Engineer: The target is a polymerase beta nucleotidyltransferase domain-containing protein from Marinobacter psychrophilus: MVLVNQVDIREPILTFAEALSKEFDVVQLVLYGSRARGDYCAESDTNVAVLLRGENEGLREFVDVKLALASVAYEILLVTGVRIRPHPVWEAEWSNPERSRPVDLEVLERIASEGIVVWQA

The starting design is an 84-residue minibinder: RRIRIRLRRRLRLRDFLRKLLDAFMNNDSGSEEDEDEQLERQLRRAELYQELFFEYPEEFRRAVESGDTKSFAEIFERFLRQRA

Backbone model:
Amino acid sequence: MVLVNQVDIREPILTFAEALSKEFDVVQLVLYGSRARGDYCAESDTNVAVLLRGENEGLREFVDVKLALASVAYEILLVTGVRIRPHPVWEAEWSNPERSRPVDLEVLERIASEGIVVWQA
Amino acid sequence: RRIRIRLRRRLRLRDFLRKLLDAFMNNDSGSEEDEDEQLERQLRRAELYQELFFEYPEEFRRAVESGDTKSFAEIFERFLRQRA
Repeated sequence: MVLVNQVDIREPILTFAEALSKEFDVVQLVLYGSRARGDYCAESDTNVAVLLRGENEGLREFVDVKLALASVAYEILLVTGVRIRPHPVWEAEWSNPERSRPVDLEVLERIASEGIVVWQA
Repeated sequence: RRIRIRLRRRLRLRDFLRKLLDAFMNNDSGSEEDEDEQLERQLRRAELYQELFFEYPEEFRRAVESGDTKSFAEIFERFLRQRA
């Protein structure tokens, strides 16, 4: 499993998941990007899709969630030095990609091609 | 305890960022933009704040804790110049 092999991000990801689950109905966290592909370096960002139960009710909620996720990633950076880049995705968009905004389609395509589930509720 | 301290800081950060984002949108008289365009501008701005946090985490933390918008503006302008 990727988290077993990448010890530097294991605890930060688990702490991130625990903190998020106190506020949000998080279904799973999906690692993507260089750390999922295996072509990363020590300074590589940790790109994490945050799959949320339900559906996005609008862009205002999307922005609010983005700020909340960034705030948790901020705390993780200060404590651990690990840069987590979170991206919220809702089950509804995951199940029906044609409803996704352009920015979400890019993330969905990357997750489909290279994503690795690293935490699940 | 670490969890309690982190929670208070996280809540203050979110509140600070939301207020900055709201002020950004209010000062921009883009009333001709449709709703999707306005929200996309908000999303892009929120992403720039996250990038600022990555580049200057301790300065950003101090600005948030103090509530000093002048200090934040100085850090943000420096960040934008470096990215231009």

How does it sit?

Analyst: All structures and binding outcomes here are predicted from a modelled interface, not measured. The binder's first helix lays L13 against target S71 and Y74, and L17 against target L67, while its arginines form salt bridges with target E23, D64 and E75. Its second helix runs from target L59 and F62 across to L77, R83 and R85. Its third brings F60 and R61 to target Y74.

Engineer: The first trial is E40Q+Q50R. What happens?

Analyst: Both sit in the second helix, where E40 grazes target L59 and Q50 brushes target A70, R85 and P86. The pair ranks worse, so the starting design remains the incumbent. Q40 finds no lasting partner, and R50 puts a positive charge beside target R85. Repulsion is plausible, though neither replacement is tested alone.

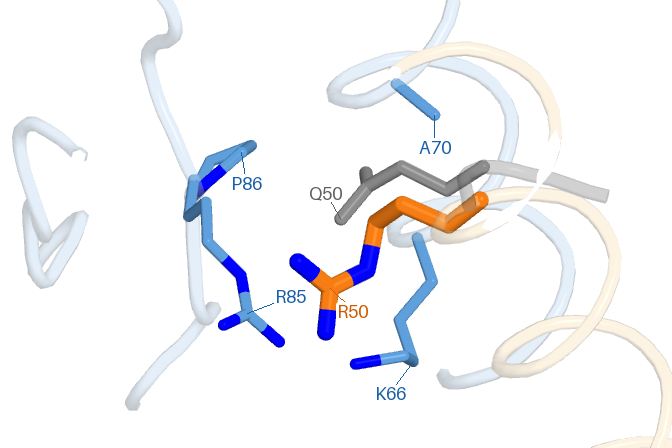
Q50R is shown with target K66, A70, R85 and P86, the old side chain in gray, the new in orange and the target's residues in blue. These views use one predicted model apiece and draw its polar contacts as dashes; the text counts only contacts that most of the models share.

Engineer: What about I3R?

Analyst: I3 lies in a loop with no consistent target contact in this design. The variant ranks about the same and is not kept. The arginine finds no partner either, which may explain the tie, although binder R9 loses its salt bridge to target E75.

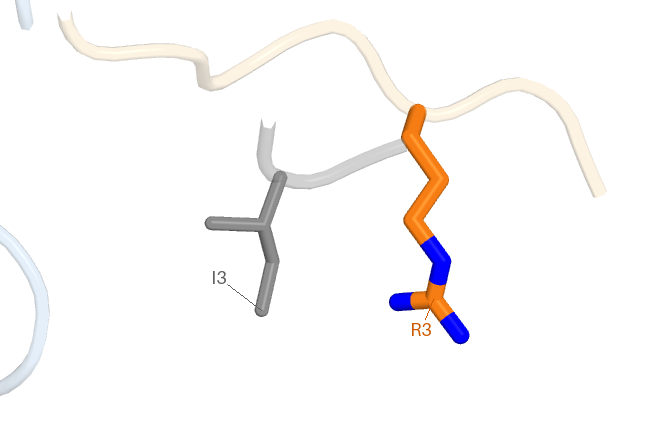
I3R is shown with the old binder laid onto the new pose and no target residue near enough to draw.

Engineer: And F54N+F60D?

Analyst: F54, in the second helix, rests against target L77, R83 and R85, and F60, in the third, against target Y74. This variant is far less likely to bind, by the model, and is dropped. It has no reliable placement on the target. Trading two aromatic rings for small polar groups probably removes important packing, but their shares cannot be separated here.

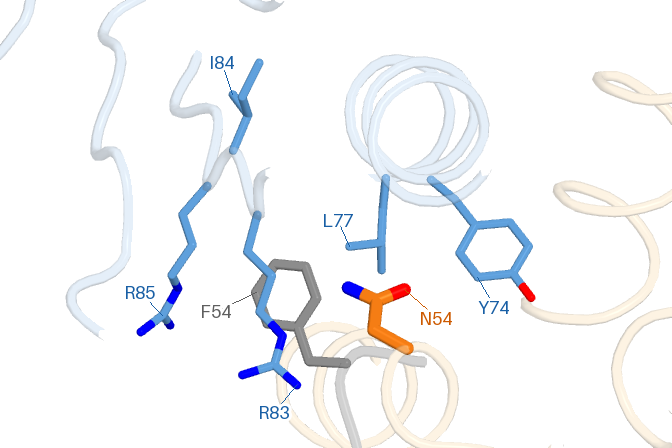
F54N is shown with target Y74, L77, R83, I84 and R85.

Engineer: How does R10K+R18E fare in the first helix?

Analyst: R10 bridges to target E23 and lies along S71, V72 and E75. R18 bridges to target D64 and touches L67, close to the like charge of target R60. The pair comes out behind in the prediction. K10 only skims its neighbours, and E18 holds no stable contact. Losing both salt bridges likely outweighs any relief from repulsion.

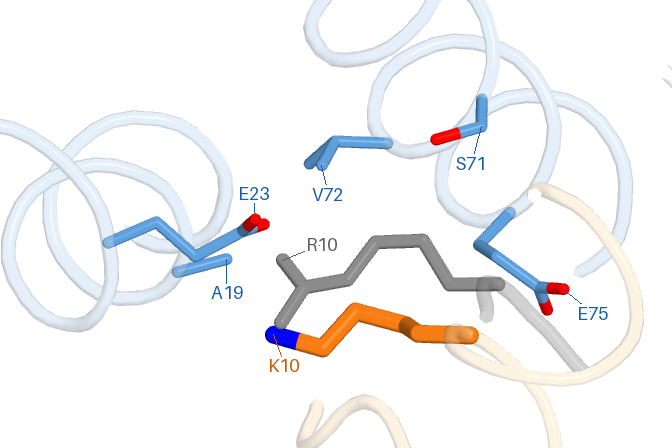
R10K is shown with target A19, E23, S71, V72 and E75.

Engineer: What does L13T do?

Analyst: L13 sits in the first helix against target S71 and Y74. The variant ranks better and becomes the incumbent. Threonine touches the same residues, and binder P57 gains a backbone hydrogen bond to target Y74. The smaller side chain may let its neighbours settle closer. That bond also appears with E40Q+Q50R and R10K+R18E, so it does not guarantee a gain.

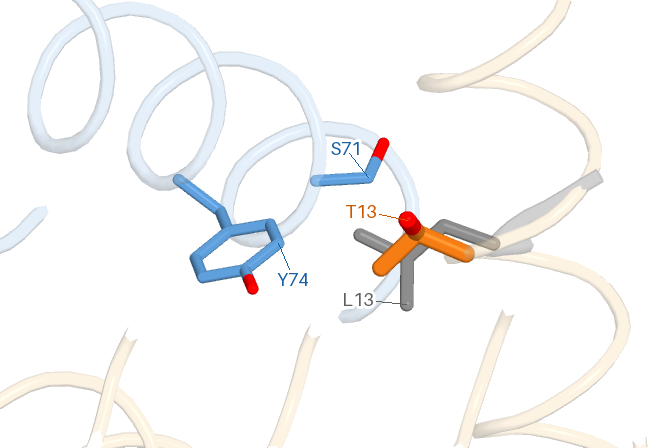
L13T is shown with target S71 and Y74.

Engineer: With T13 carried forward, what about L17I?

Analyst: L17, one turn along, leans on target L67. The variant is expected to be a far weaker binder and is discarded. Isoleucine still meets L67, but binder R9 loses contact with target L78, and binder F53 with target A70. Branching nearer the backbone may shift the helix, though the contacts do not explain so large a drop.

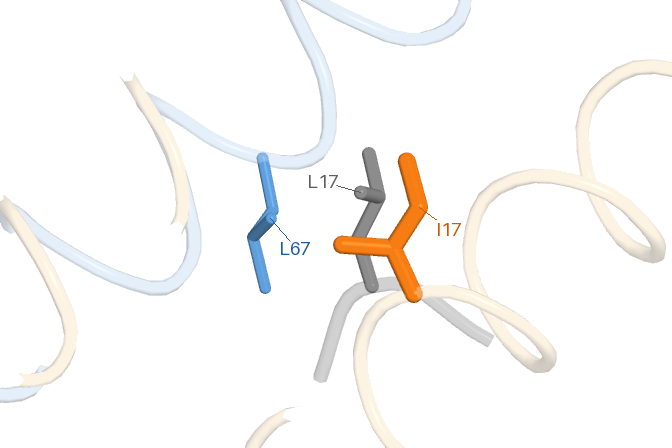
L17I is shown with target L67.

Engineer: And the same exchange in the second helix, L43I?

Analyst: L43 rests on target F62. The prediction comes out about level, and the incumbent stays. Isoleucine keeps that contact, while binder E47 picks up target K66. This site seems to accept either hydrophobic shape.

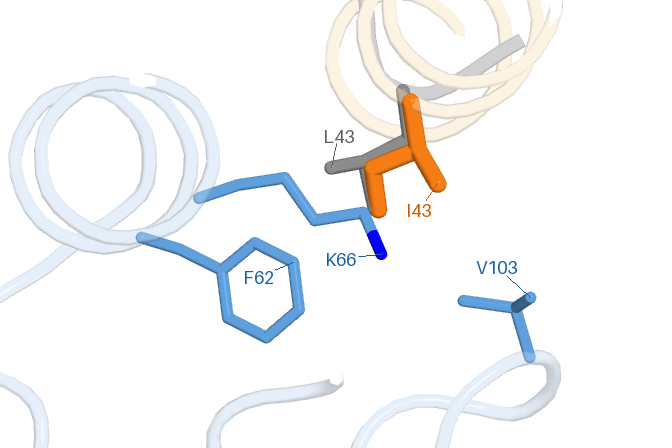
L43I is shown with target F62, K66 and V103.

Engineer: What happens with Q50Y?

Analyst: Q50 makes only glancing contact with target A70, R85 and P86. The variant ranks far worse, so glutamine stays. Yet the tyrosine packs against those residues and hydrogen-bonds to the backbone of target I84, so the contacts do not account for the result. Since arginine here was also part of a losing variant, the site may tolerate bulk poorly.

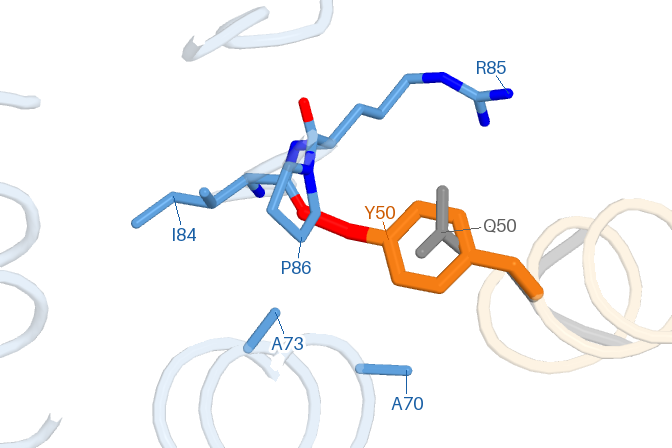
Q50Y is shown with target A70, A73, I84, R85 and P86.

Engineer: How about I5L+R61P?

Analyst: Loop residue I5 touches target T15, E75 and I76, while R61, in the third helix, has a backbone hydrogen bond to target Y74. The pair falls far behind in the prediction, with no dependable binding position. Proline lacks a backbone amide hydrogen and can distort a helix, making it the likelier cause, but this trial cannot clear I5L.

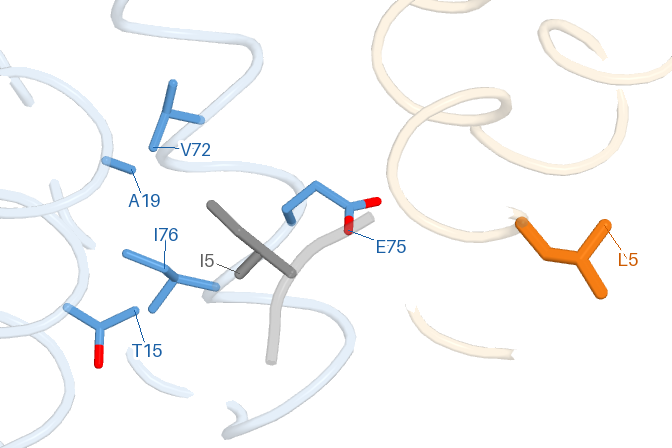
I5L is shown on the earlier design's pose, with target T15, A19, V72, E75 and I76.

Engineer: What does F60H do?

Analyst: F60 sets its ring against target Y74. With histidine, the design is much less likely to bind, by the model, and no trustworthy pose emerges. Histidine is aromatic but smaller and more polar, which suggests that this contact needs a hydrophobic surface as well as a ring.

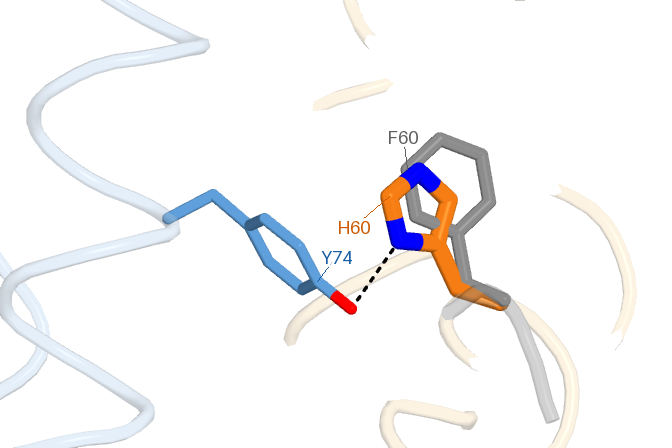
F60H is shown with target Y74.

Engineer: And F60E?

Analyst: This replaces the same ring beside target Y74 with an acid. It ranks far worse, and F60 stays. The binder's placement is again uncertain. A carboxylate is presumably a poor cover for the tyrosine, consistent with the histidine and aspartate variants.

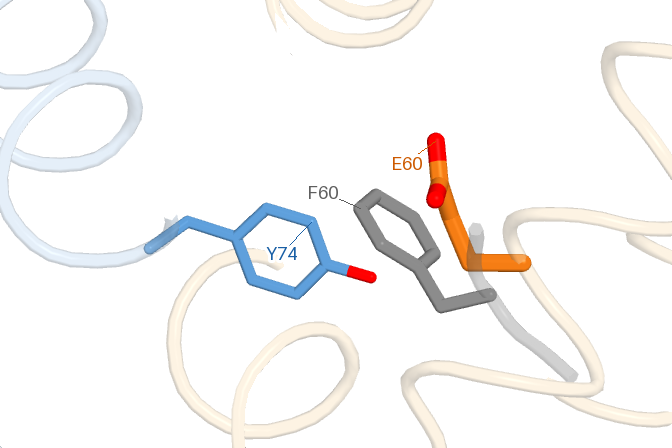
F60E is shown with target Y74.

Engineer: What comes of F53L+R61P?

Analyst: In the incumbent, second-helix F53 lies against target A70 and Y74, and R61 has its backbone bond to that tyrosine. The variant is expected to be a much weaker binder and is set aside. L53 keeps only Y74, P61 scarcely reaches it, and binder F60 loses it. The fit around the tyrosine appears to loosen, though either replacement could contribute.

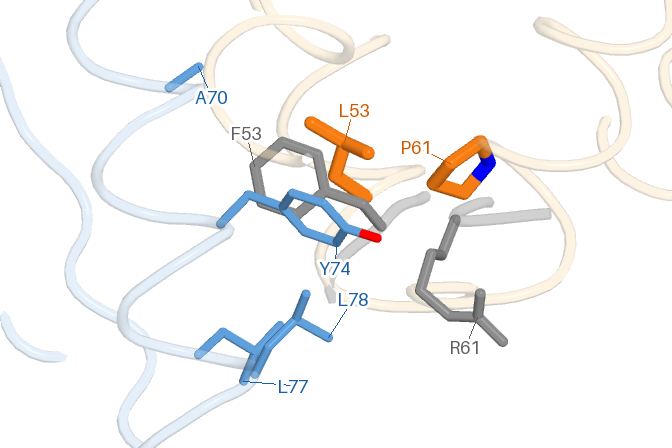
F53L+R61P is shown with target A70, Y74, L77 and L78.

Engineer: What about E51D+F53M?

Analyst: Both are in the second helix, with E51 bridging to target R85 and F53 touching target A70 and Y74. The pair comes out ahead in the prediction and joins T13 in the new incumbent. D51 keeps the salt bridge, M53 holds Y74 but not A70, and binder E35 gains contact with target L59. A shorter acid or a flexible hydrophobic chain may fit more easily, but neither can take the credit alone.

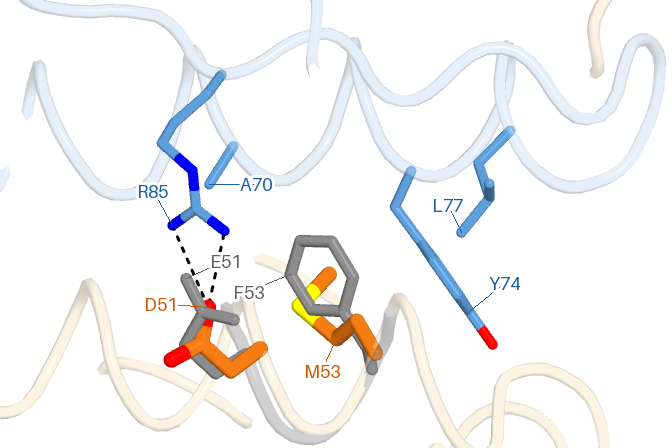
E51D+F53M is shown with target A70, Y74, L77 and R85.

Engineer: How does F54R+R61P fare?

Analyst: F54 nestles against target L77, R83 and R85, with a backbone hydrogen bond to R83, and R61 still bonds to target Y74. The pair ranks far worse and cannot be placed with confidence. An arginine among the target's arginines could be repelled, but the proline might explain the loss by itself.

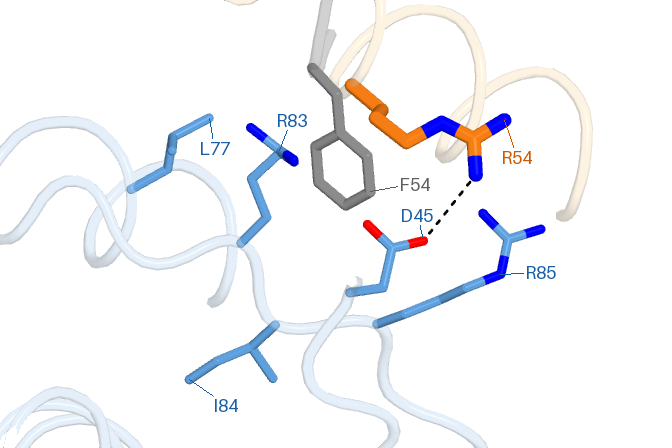
F54R is shown with target D45, L77, R83, I84 and R85.

Engineer: What if T13L restores the starting residue?

Analyst: T13 now touches only target S71. The reversal is less likely to bind, by the model, so threonine stays. Leucine reaches both S71 and Y74, but binder R10 loses its packing against S71, and binder R14 its backbone hydrogen bond there. This supports the idea that a smaller residue lets the first helix sit closer.

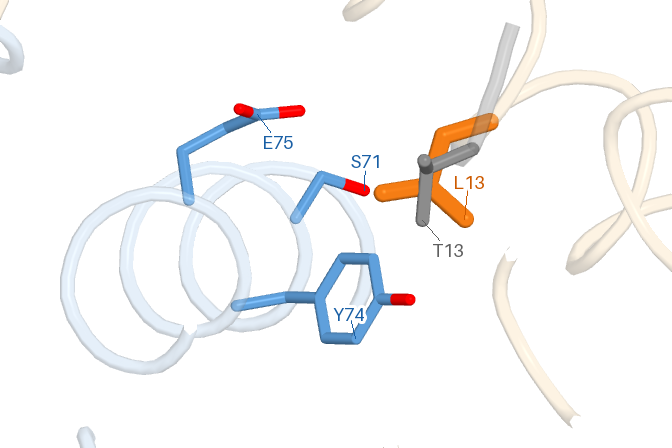
T13L is shown with target S71, Y74 and E75.

Engineer: And R61P alone?

Analyst: R61 contributes its backbone hydrogen bond to target Y74. The variant comes out far behind in the prediction, without a convincing pose. Proline alone is therefore enough for a large loss, probably by disturbing the third helix's backbone. Its earlier companions, I5L, F53L and F54R, cannot be judged from those pairings.

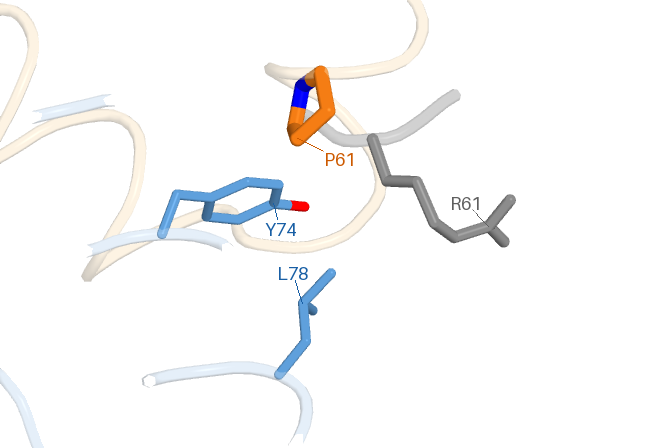
R61P is shown with target Y74 and L78.

Engineer: What does L43I+E59L do?

Analyst: L43 now contacts target F62 and K66, while third-helix E59 has no regular partner on the target. The pair ranks about the same and is not adopted. I43 touches target F62 and V103, and L59 stays unengaged. Keeping the F62 contact probably explains the tie, as with L43I alone.

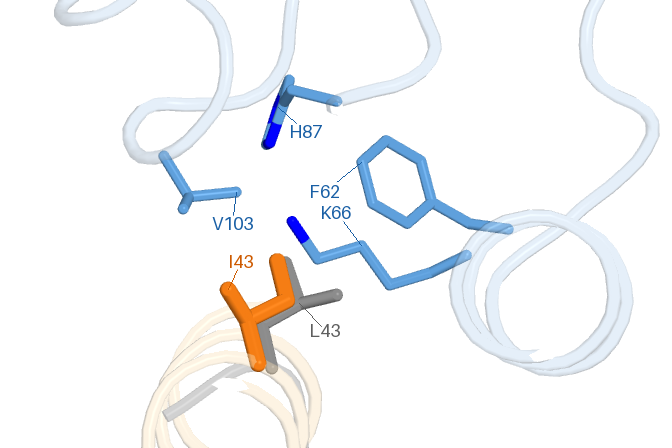
L43I is shown with target F62, K66, H87 and V103.

Engineer: Which design is best overall?

Analyst: The incumbent carrying L13T+E51D+F53M ranks far better than the start, and its interface is predicted with confidence: RRIRIRLRRRLRTRDFLRKLLDAFMNNDSGSEEDEDEQLERQLRRAELYQDLMFEYPEEFRRAVESGDTKSFAEIFERFLRQRA

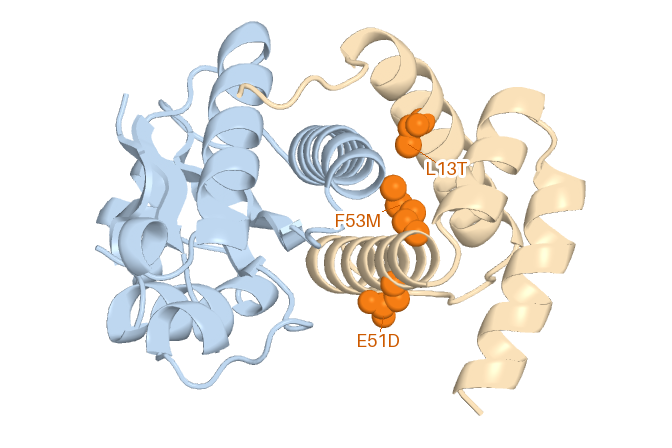
The final complex is shown with the target in pale blue, the binder in pale orange and side chains that differ from the start as orange spheres.

Engineer: What does this target want from a binder?

Analyst: The predictions favor a close fit around target Y74, supplied by phenylalanine at binder position 60, a hydrophobic residue such as methionine at 53, and backbone hydrogen bonds from P57 and R61. Nearby, they favor keeping binder F54 against target L77, R83 and R85, and an acid at 51 facing R85. The advantage of D51 and M53 is seen only as a pair.

Along the binder's first helix, they favor threonine over leucine at 13, leucine over isoleucine at 17, and retaining the arginines at 10, 14 and 18 that pair with target E23 and D64. Binder position 43 accepts either leucine or isoleucine against target F62.

They argue against proline at binder position 61, polar or charged residues at 60, bulky residues at 50, and giving up the salt bridges at 10 and 18 together. Extra contacts from a larger side chain, as at 13 and 50, need not improve predicted binding.